# Substitutions in an antibody Fv modelled against a DUF4351 domain-containing protein

The target is a DUF4351 domain-containing protein from Pseudomonadota.

Target sequence: MQGRIEGEQRGIIKGEAYALQRLLQKRFGPLSEDLLARLQTARVDELELWLDRALDADTLAGVFAQ

Starting Fv, with heavy chain (HC) and light chain (LC) each numbered sequentially: VH: QVQLQESGPGLVKPSETLSLTCTVSGGSISRAFYFWGWIRQPPGKGLEWIGSILNNRLTYYNPSLKSRVTISVDTSKNQFSLKMNSMTAADTAVYYCARLQILLILIGGGILTTFLEYWGQGTLVTVSS VL: QSALTQPPSVSGAPGQRVAISCTGSSAFTGGGFVVHWYQQLPRTAPKLLIYGNNKRPSGVPDRFSGSQSGTSASLVITGLQPEDEADYFCQSTLDDFPVQVFGTGTKVTVL

Backbone model:
């Protein structure tokens, strides 16, 4: 269960995931429910990696590749 | 603590290109999810956002200026820069660099916003013959 | 024709309350109006004063407060002091969070 978030750290992490979602949707169109769930549960290091890839990848799969 | 410092010429001739650099210390310009931006203020007047760069790659510009503005990053020097072409007297202003913070506000379904957390000291650029 | 409009000036005596409005144009009626405030003392760079409508950064006195309703926001200064004489700007984002808009600015004069 996600506890009630106090303080800016939790809001900042959710903001990064939501910002990445908006950027991906702008480039690749609507995201699947599975990818939306992955974004909303991602660690900060995953979000940073995926943002770094998002501008160079030719496909959505390339952003999320292992 | 992050600090920002503008540098560049204080005087530019009409029709020439302004080139300014912002040096970042106390933090990395390569840090993801921060915008690095330029803002200007004509003497005695308000603030105008010029543009920002995210993750060293995505640039966003004020629509009224975008035809003449380029923002770029030099990660090896921990710097970002502004170039503005075709300067006129109307472009005389104090130019500030800033780091912008992304924030999610949990109202409704969530609202993304951005605010200017750290500002440089500003540098006056005068456009004159 | 700024998308964020502020009164040009407000004034008050020491100890009084002043309020500064920030009103968004129709561009902000799609929801999601969040406002940040900056104080600019004479001949200095702006400094973040309030963010996220009503949050104070460390070091900002609690006599500064912010609120927002609809497409309007307000910065309130209670217990007005001589050092509060400055220019105040609101700021928000349009269409997408990377586009920044500043308000027209308000000069606060302490009488």
């Amino acid at each position: 269960m996600q506890g009630r978030i106090e303080g800016e750290q939790r809001g900042i992490i959710k903001g990064e995931a939501y910002a990445l979602q908006r950027l991906l949707q702008k480039r690749f169109g609507p995201l699947s429910e599975d990818l939306l769930a992955r974004l909303q549960t991602a660690r900060v290091d995953e979000l940073e990696l995926w943002l770094d890839r998002a501008l160079d990848a030719d496909t959505l799969a390339g952003v999320f590749a292992q | 603590q992050v600090q920002l410092q503008e540098s560049g010429p204080g005087l530019v001739k009409p029709s020439e290109t302004l080139s300014l650099t912002c040096t970042v210390s106390g933090g990395s310009i390569s840090r993801a999810f921060y915008f690095w931006g330029w803002i200007r203020q004509p003497p005695g007047k308000g603030l105008e956002w010029i543009g920002s760069i995210l993750n060293n790659r995505l640039t966003y510009y004020n629509p009224s200026l975008k035809s003449r503005v380029t923002i770029s990053v030099d990660t090896s020097k921990n710097q970002f820069s502004l170039k503005m072409n075709s300067m006129t007297a109307a472009d005389t202003a104090v130019y500030y660099c800033a780091r912008l913070q992304i924030l999610l506000i949990l109202i409704g379904g969530g609202i993304l916003t951005t605010f200017l957390e750290y500002w440089g000291q500003g540098t006056l650029v005068t456009v004159s013959s | 024709q700024s998308a964020l409009t502020q009164p040009p000036s407000v004034s008050g005596a020491p100890g009084q309350r002043v309020a500064i409005s920030c009103t968004g144009s129709s561009a902000f009626t799609g929801g999601g109006f969040v406002v940040h405030w900056y104080q600019q003392l004479p001949r200095t760079a702006p400094k973040l004063l309030i963010y996220g409508n009503n949050k104070r950064p460390s070091g900002v006195p609690d006599r500064f407060s912010g609120s927002q309703s609809g497409t309007s926001a307000s910065l309130v200064i209670t217990g007005l002091q001589p050092e509060d004489e400055a220019d105040y700007f609101c700021q928000s984002t349009l269409d997408d969070f990377p586009v920044q808009v500043f308000g027209t600015g308000t000069k606060v004069t302490v009488l």

All structures and effects described here come from computational prediction, and none has been measured.

## CDR-H2 and its neighbouring loops

The first mutant carries HC L58G, at a CDR-H2 leucine that rests against Leu23 and Leu55 of the target. Predicted affinity decreases sharply relative to the starting design, which is the first incumbent. The mutant has no reliable binding arrangement, so its contacts cannot be read. Glycine has no side chain, and probably leaves the two target leucines uncovered.

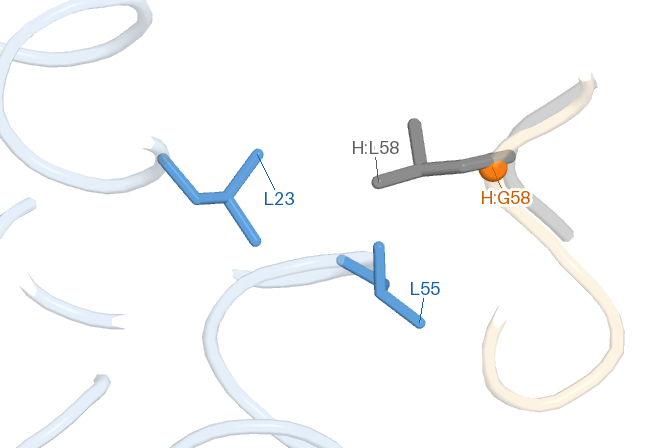
HC L58G beside target Leu23 and Leu55, with the old side chain in gray, the new residue in orange and the target's residues in blue. The close-ups each come from a single predicted structure, whose polar contacts are dashed; a bond that most other predictions lack is treated as absent in the text.

HC L58D replaces the same leucine, the partner of target Leu23 and Leu55, with aspartate. This is predicted to be severely damaging, and again the complex cannot be modelled with confidence. Burying a carboxylate against hydrocarbon is costly. Together, these mutants suggest that the position needs a nonpolar side chain.

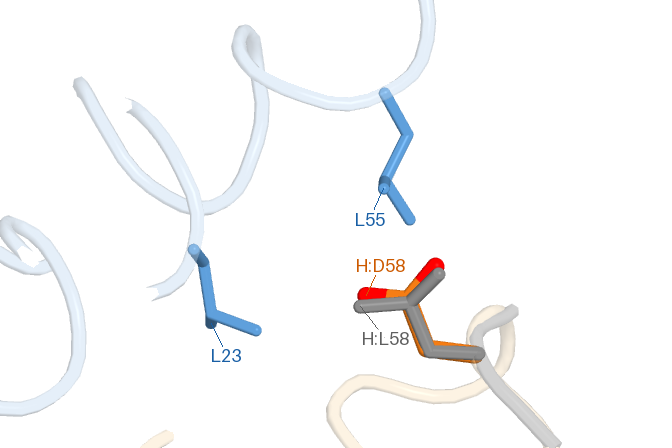
HC L58D laid onto the earlier design's pose, with target Leu23 and Leu55.

In CDR-L3, LC D96K reverses the charge of an aspartate that forms salt bridges with target Arg22 and Lys26. Predicted affinity decreases, and no dependable pose emerges. A lysine facing these basic residues would plausibly turn attraction into repulsion.

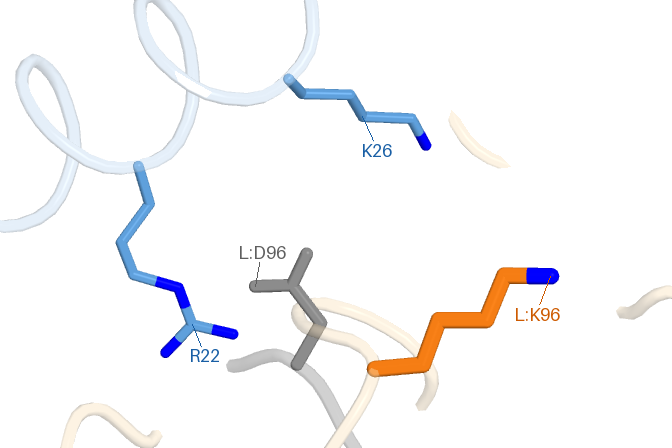
LC D96K with target Arg22 and Lys26.

HC L54K alters a CDR-H2 leucine that only grazes target Leu23. The substitution is predicted to be highly damaging, and the mutant's placement on the target is uncertain. So light a contact does not explain the size of the loss. The leucine may support the loop's shape, or a charge may be unwelcome so near the target's nonpolar surface.

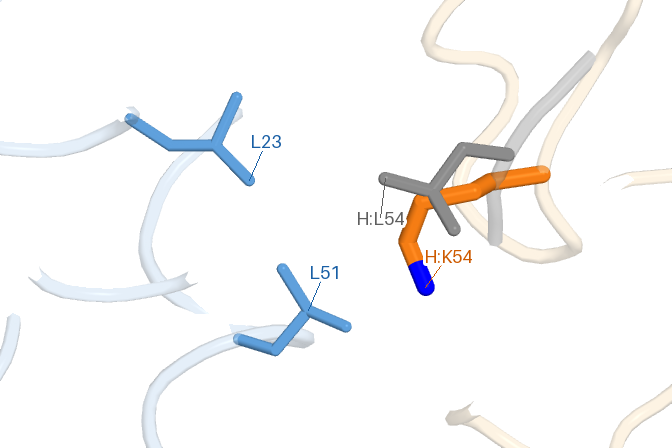
HC L54K superimposed on the earlier design's pose, with target Leu23 and Leu51.

HC I102G removes a CDR-H3 side chain that makes marginal contact with target Ile12 and Gly15. A large decrease in predicted affinity follows, with no trustworthy model of the complex. The direct contacts again account for little. Exchanging a β-branched residue for flexible glycine may loosen this long loop.

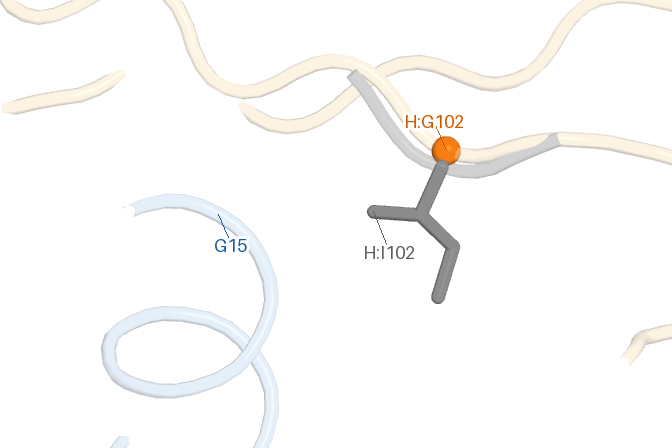
HC I102G laid onto the earlier design's pose, with target Gly15.

HC R57S shortens a CDR-H2 arginine that donates a hydrogen bond to the backbone of target Asp52, lies against Leu55 and forms a salt bridge with Asp56. Predicted affinity decreases steeply, and the mutant finds no convincing pose. Serine is uncharged and probably too short to reach these partners. The starting design remains the incumbent.

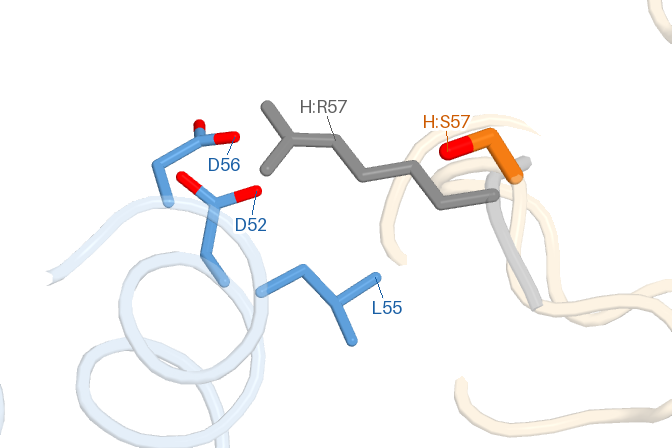
HC R57S overlaid on the earlier design's pose, with target Asp52, Leu55 and Asp56.

## CDR-L3, CDR-H1 and the leucine patch

LC P98E changes a CDR-L3 proline that has no consistent contact with the target. The substitution is predicted to be advantageous, and this mutant becomes the incumbent. LC Glu98 forms a salt bridge with target Lys26, while the adjacent LC Phe97 gains contact with target Leu23. An additional acid appears to suit this basic stretch of helix, although removing the proline may also let the loop settle closer.

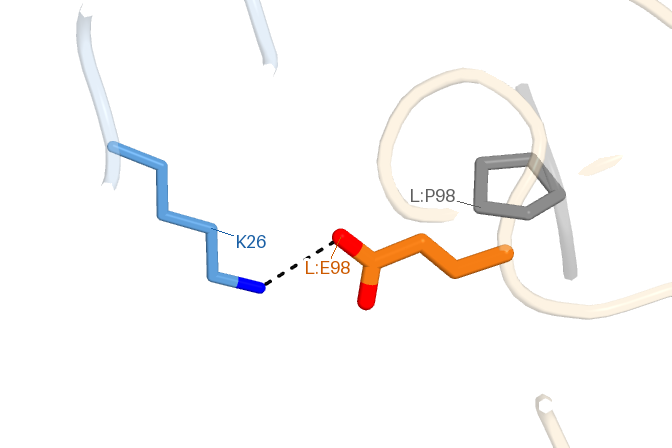
LC P98E with target Lys26.

The next mutant combines HC A32V and HC F33S in CDR-H1. The alanine touches target Glu48, and the phenylalanine lies against Glu16, Leu47, Glu48 and Leu51. Predicted affinity decreases, so neither substitution is kept. The Fv adopts a different pose, with HC Val32 against target Arg27 and Asp56, and HC Ser33 hydrogen-bonded to Asp56. Loss of the aromatic ring could release the original arrangement, but its effect cannot be separated from that of the bulkier valine.

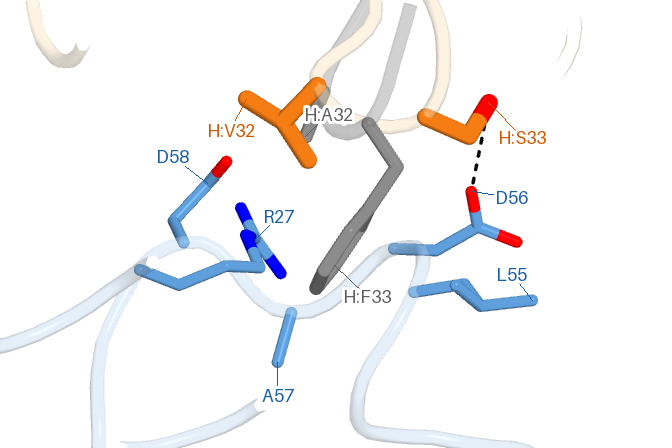
HC A32V and F33S, with the old binder laid onto the new pose, near target Arg27, Leu55, Asp56, Ala57 and Asp58.

HC L58I exchanges the leucine that meets target Leu23 and Leu55 for its isomer. It is predicted to be damaging, and the leucine stays. Isoleucine reaches the same target residues, so the contacts alone do not explain the decline. Its branch lies closer to the backbone and may fit less snugly. With the glycine and aspartate mutants, this suggests that both nonpolar character and shape matter here.

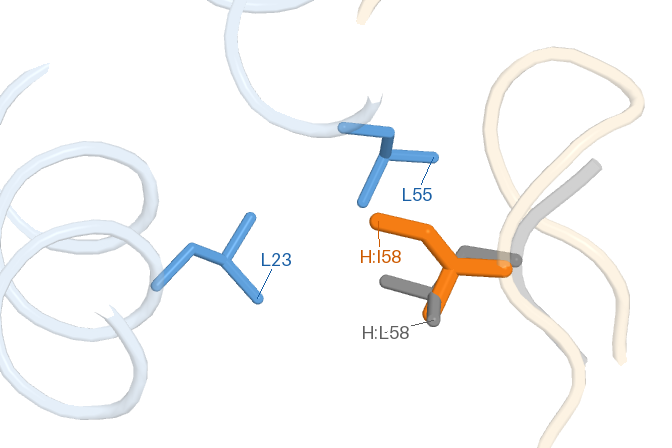
HC L58I with target Leu23 and Leu55.

## The tip of CDR-H3

HC L104D puts an acid in place of a leucine that, in the incumbent, lies against target Lys14 and Tyr18. Predicted affinity increases, and the substitution is carried forward alongside LC P98E. The aspartate retains those contacts and adds a main-chain hydrogen bond with the backbone of target Gly11. Further along the loop, HC Ile107 now touches target Arg10, and the backbones of HC Gly108 and Gly110 hydrogen-bond to target Tyr18 and Arg22, respectively. The gain probably reflects a reseating of the loop. The basic surroundings may also favor an acid, although HC Asp104 forms no modelled salt bridge.

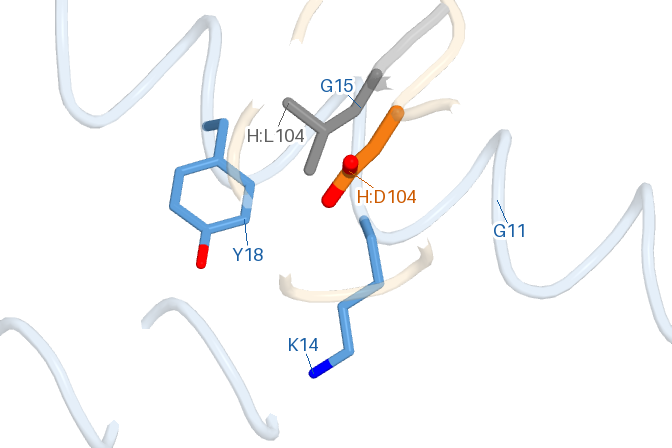
HC L104D with target Gly11, Lys14, Gly15 and Tyr18.

HC I107E and HC G110P are introduced together, replacing the isoleucine that touches target Arg10 and the glycine whose backbone bonds to target Arg22. The pair is predicted to be advantageous, and both enter the incumbent. HC Pro110 rests against target Tyr18, whereas HC Glu107 has no persistent partner. The backbone hydrogen bonds from HC positions 108 and 110 disappear, but HC Leu106 now lies along target Arg10, Gly11 and Lys14. Proline may stiffen the loop in a useful shape, and glutamate may suit an exposed site near basic residues. This mutant cannot apportion the gain between them.

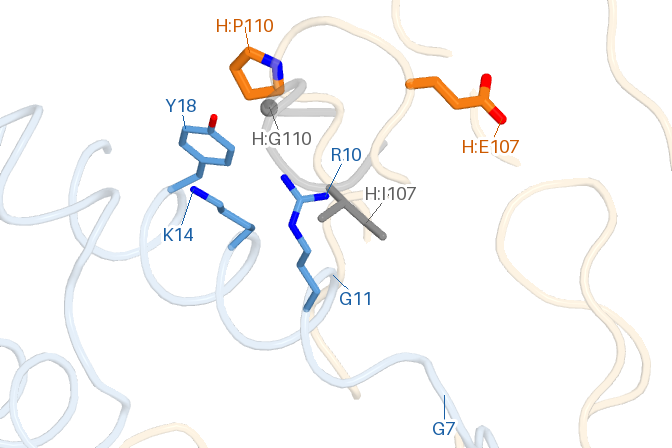
HC G110P and I107E with target Gly7, Arg10, Gly11, Lys14 and Tyr18.

HC P110E then replaces the new proline, which sits against target Tyr18. Predicted affinity decreases greatly, and the proline is retained. The glutamate only brushes target Arg22, and HC Leu106 loses its contacts with target Arg10, Gly11 and Lys14. Proline therefore seems to help position the neighbouring loop residues as well as to cover the tyrosine. A nearby arginine is apparently not enough to make an acid useful.

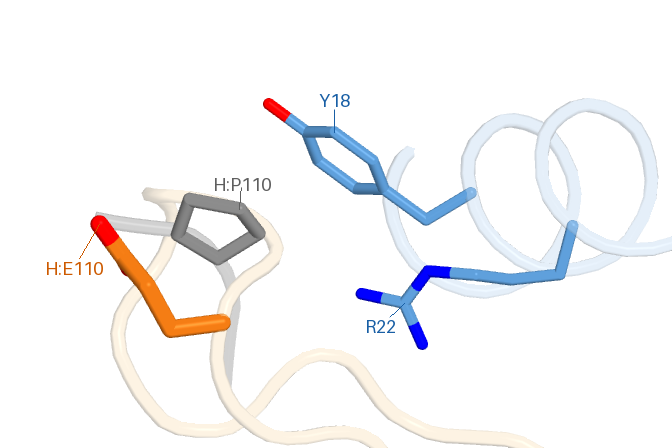
HC P110E with target Tyr18 and Arg22.

## The target's N-terminal segment and the flanking contacts

HC F33I is paired with HC F115L. The first phenylalanine contacts target Glu16, Leu47, Glu48 and Leu51, and the second, in CDR-H3, contacts target Ile5. The combination is predicted to be strongly damaging and is discarded. HC Ile33 keeps the target glutamates but loses Leu47 and Leu51, while HC Leu115 still meets target Ile5. HC Leu106 also lets go of the target. A new hydrogen bond from HC Glu117 to the backbone of target Ile5, and a contact between LC Pro57 and target Arg4, do not compensate. Poorer coverage of the target leucines is a plausible cause, though neither substitution is tested alone.

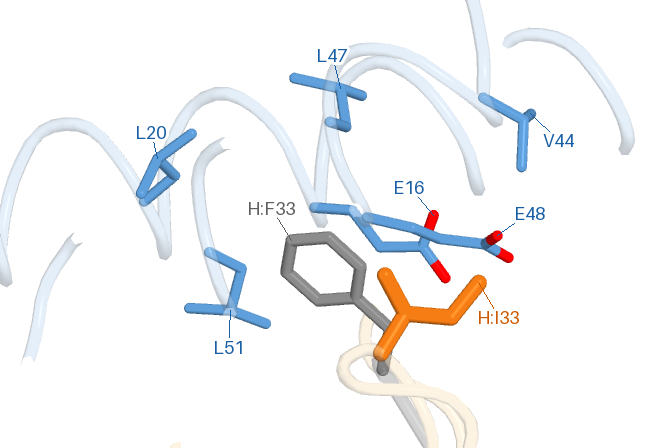
HC F33I with target Glu16, Leu20, Val44, Leu47, Glu48 and Leu51.

At the base of CDR-H3, HC Y118H changes a tyrosine that lies against target Gln2. The result is a large decrease in predicted affinity. Histidine makes no steady contact, and losses appear elsewhere: HC Arg57 no longer bonds to the backbone of target Asp52, and HC Leu106 leaves target Gly11. The larger ring may help hold the target's N-terminus and steady the whole complex, but the local contact does not fully explain these distant changes.

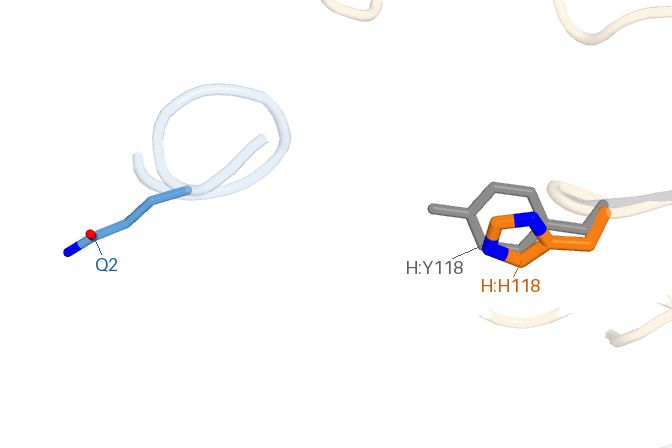
HC Y118H with target Gln2.

Another mutant joins LC Y51S with LC D96T. In the incumbent, the framework tyrosine touches target Ile5 and Glu8 and hydrogen-bonds to Glu8, while the aspartate lies against target Arg22 and forms a salt bridge with it. The pair is predicted to be damaging, leaving the incumbent unchanged. LC Ser51 has no lasting contact, and LC Thr96 stays against target Arg22 with a hydrogen bond in place of the salt bridge. The arginine also gains a contact with LC Phe97 and a salt bridge with LC Glu98. This partial replacement hints that losing the tyrosine may matter more, but the two effects are not isolated.

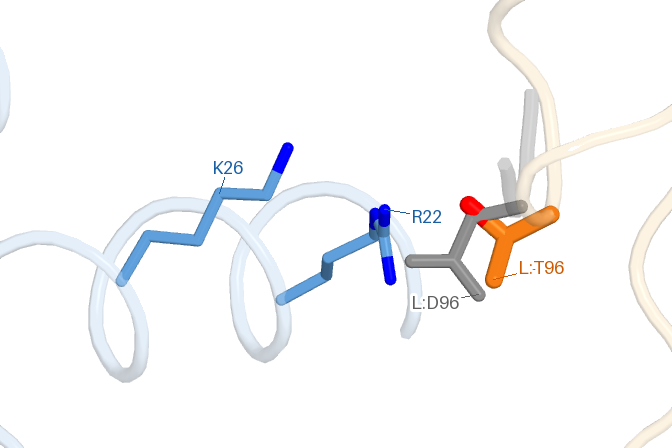
LC D96T with target Arg22 and Lys26.

HC L106Y enlarges the CDR-H3 leucine that lies along target Arg10, Gly11 and Lys14. Predicted affinity decreases, and the substitution is not adopted. The tyrosine has no stable contact with the target, although LC Pro57 gains one with target Arg4. The ring may be too bulky for the shallow site that target Gly11 leaves between its long-chained neighbours.

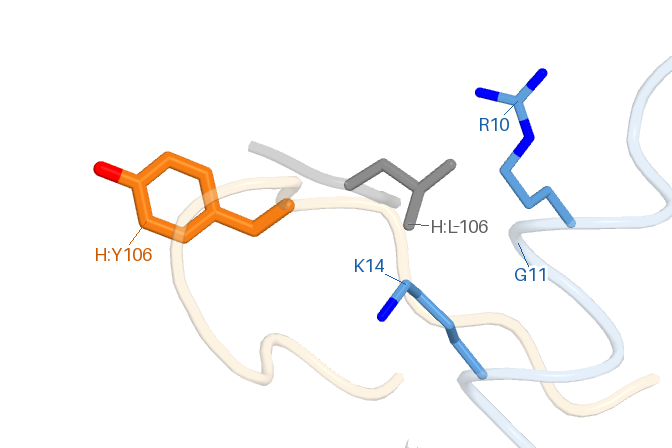
HC L106Y with target Arg10, Gly11 and Lys14.

## The interface as a whole

The best design carries LC P98E with HC L104D, I107E and G110P. Its predicted affinity is far higher than that of the starting Fv, and its interface is modelled with confidence.

Final sequence: VH: QVQLQESGPGLVKPSETLSLTCTVSGGSISRAFYFWGWIRQPPGKGLEWIGSILNNRLTYYNPSLKSRVTISVDTSKNQFSLKMNSMTAADTAVYYCARLQILDILEGGPILTTFLEYWGQGTLVTVSS VL: QSALTQPPSVSGAPGQRVAISCTGSSAFTGGGFVVHWYQQLPRTAPKLLIYGNNKRPSGVPDRFSGSQSGTSASLVITGLQPEDEADYFCQSTLDDFEVQVFGTGTKVTVL

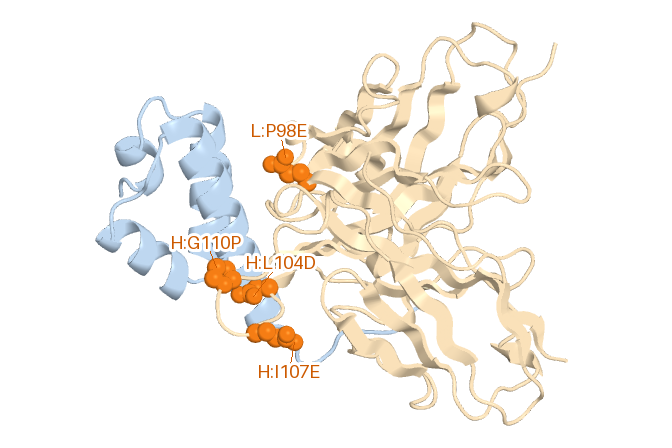
The whole final complex, with the target in pale blue, the binder in pale orange and the side chains that differ from the start as orange spheres.

On the target's leucine-rich surface, the predictions favor well-fitted nonpolar side chains. HC Leu58 covers target Leu23 and Leu55, and is preferred to glycine, aspartate and even isoleucine. HC Phe33 covers target Leu47 and Leu51, though the evidence for keeping it comes only from double substitutions. At the acidic edge of this surface, the long, positive HC Arg57 is favored for reaching target Asp56 and the backbone of Asp52.

Opposite target Arg22 and Lys26, the predictions favor acids at LC positions 96 and 98, on either side of LC Phe97. Along the helix from target Arg10 to Ala19, they favor a closely seated CDR-H3, with HC Asp104 and Leu106 near target Gly11 and Lys14, and HC Pro110 against target Tyr18. The N-terminal segment appears to suit aromatic partners: HC Tyr118 at target Gln2 and, less certainly, HC Phe115 and LC Tyr51 at target Ile5.

The predictions argue against lysine at LC position 96, glutamate at HC position 110, tyrosine at HC position 106 and trimming the side chains that carry the interface. They also favor keeping HC Leu54 and Ile102, whose replacement is costly even though both make only slight contact in the starting design.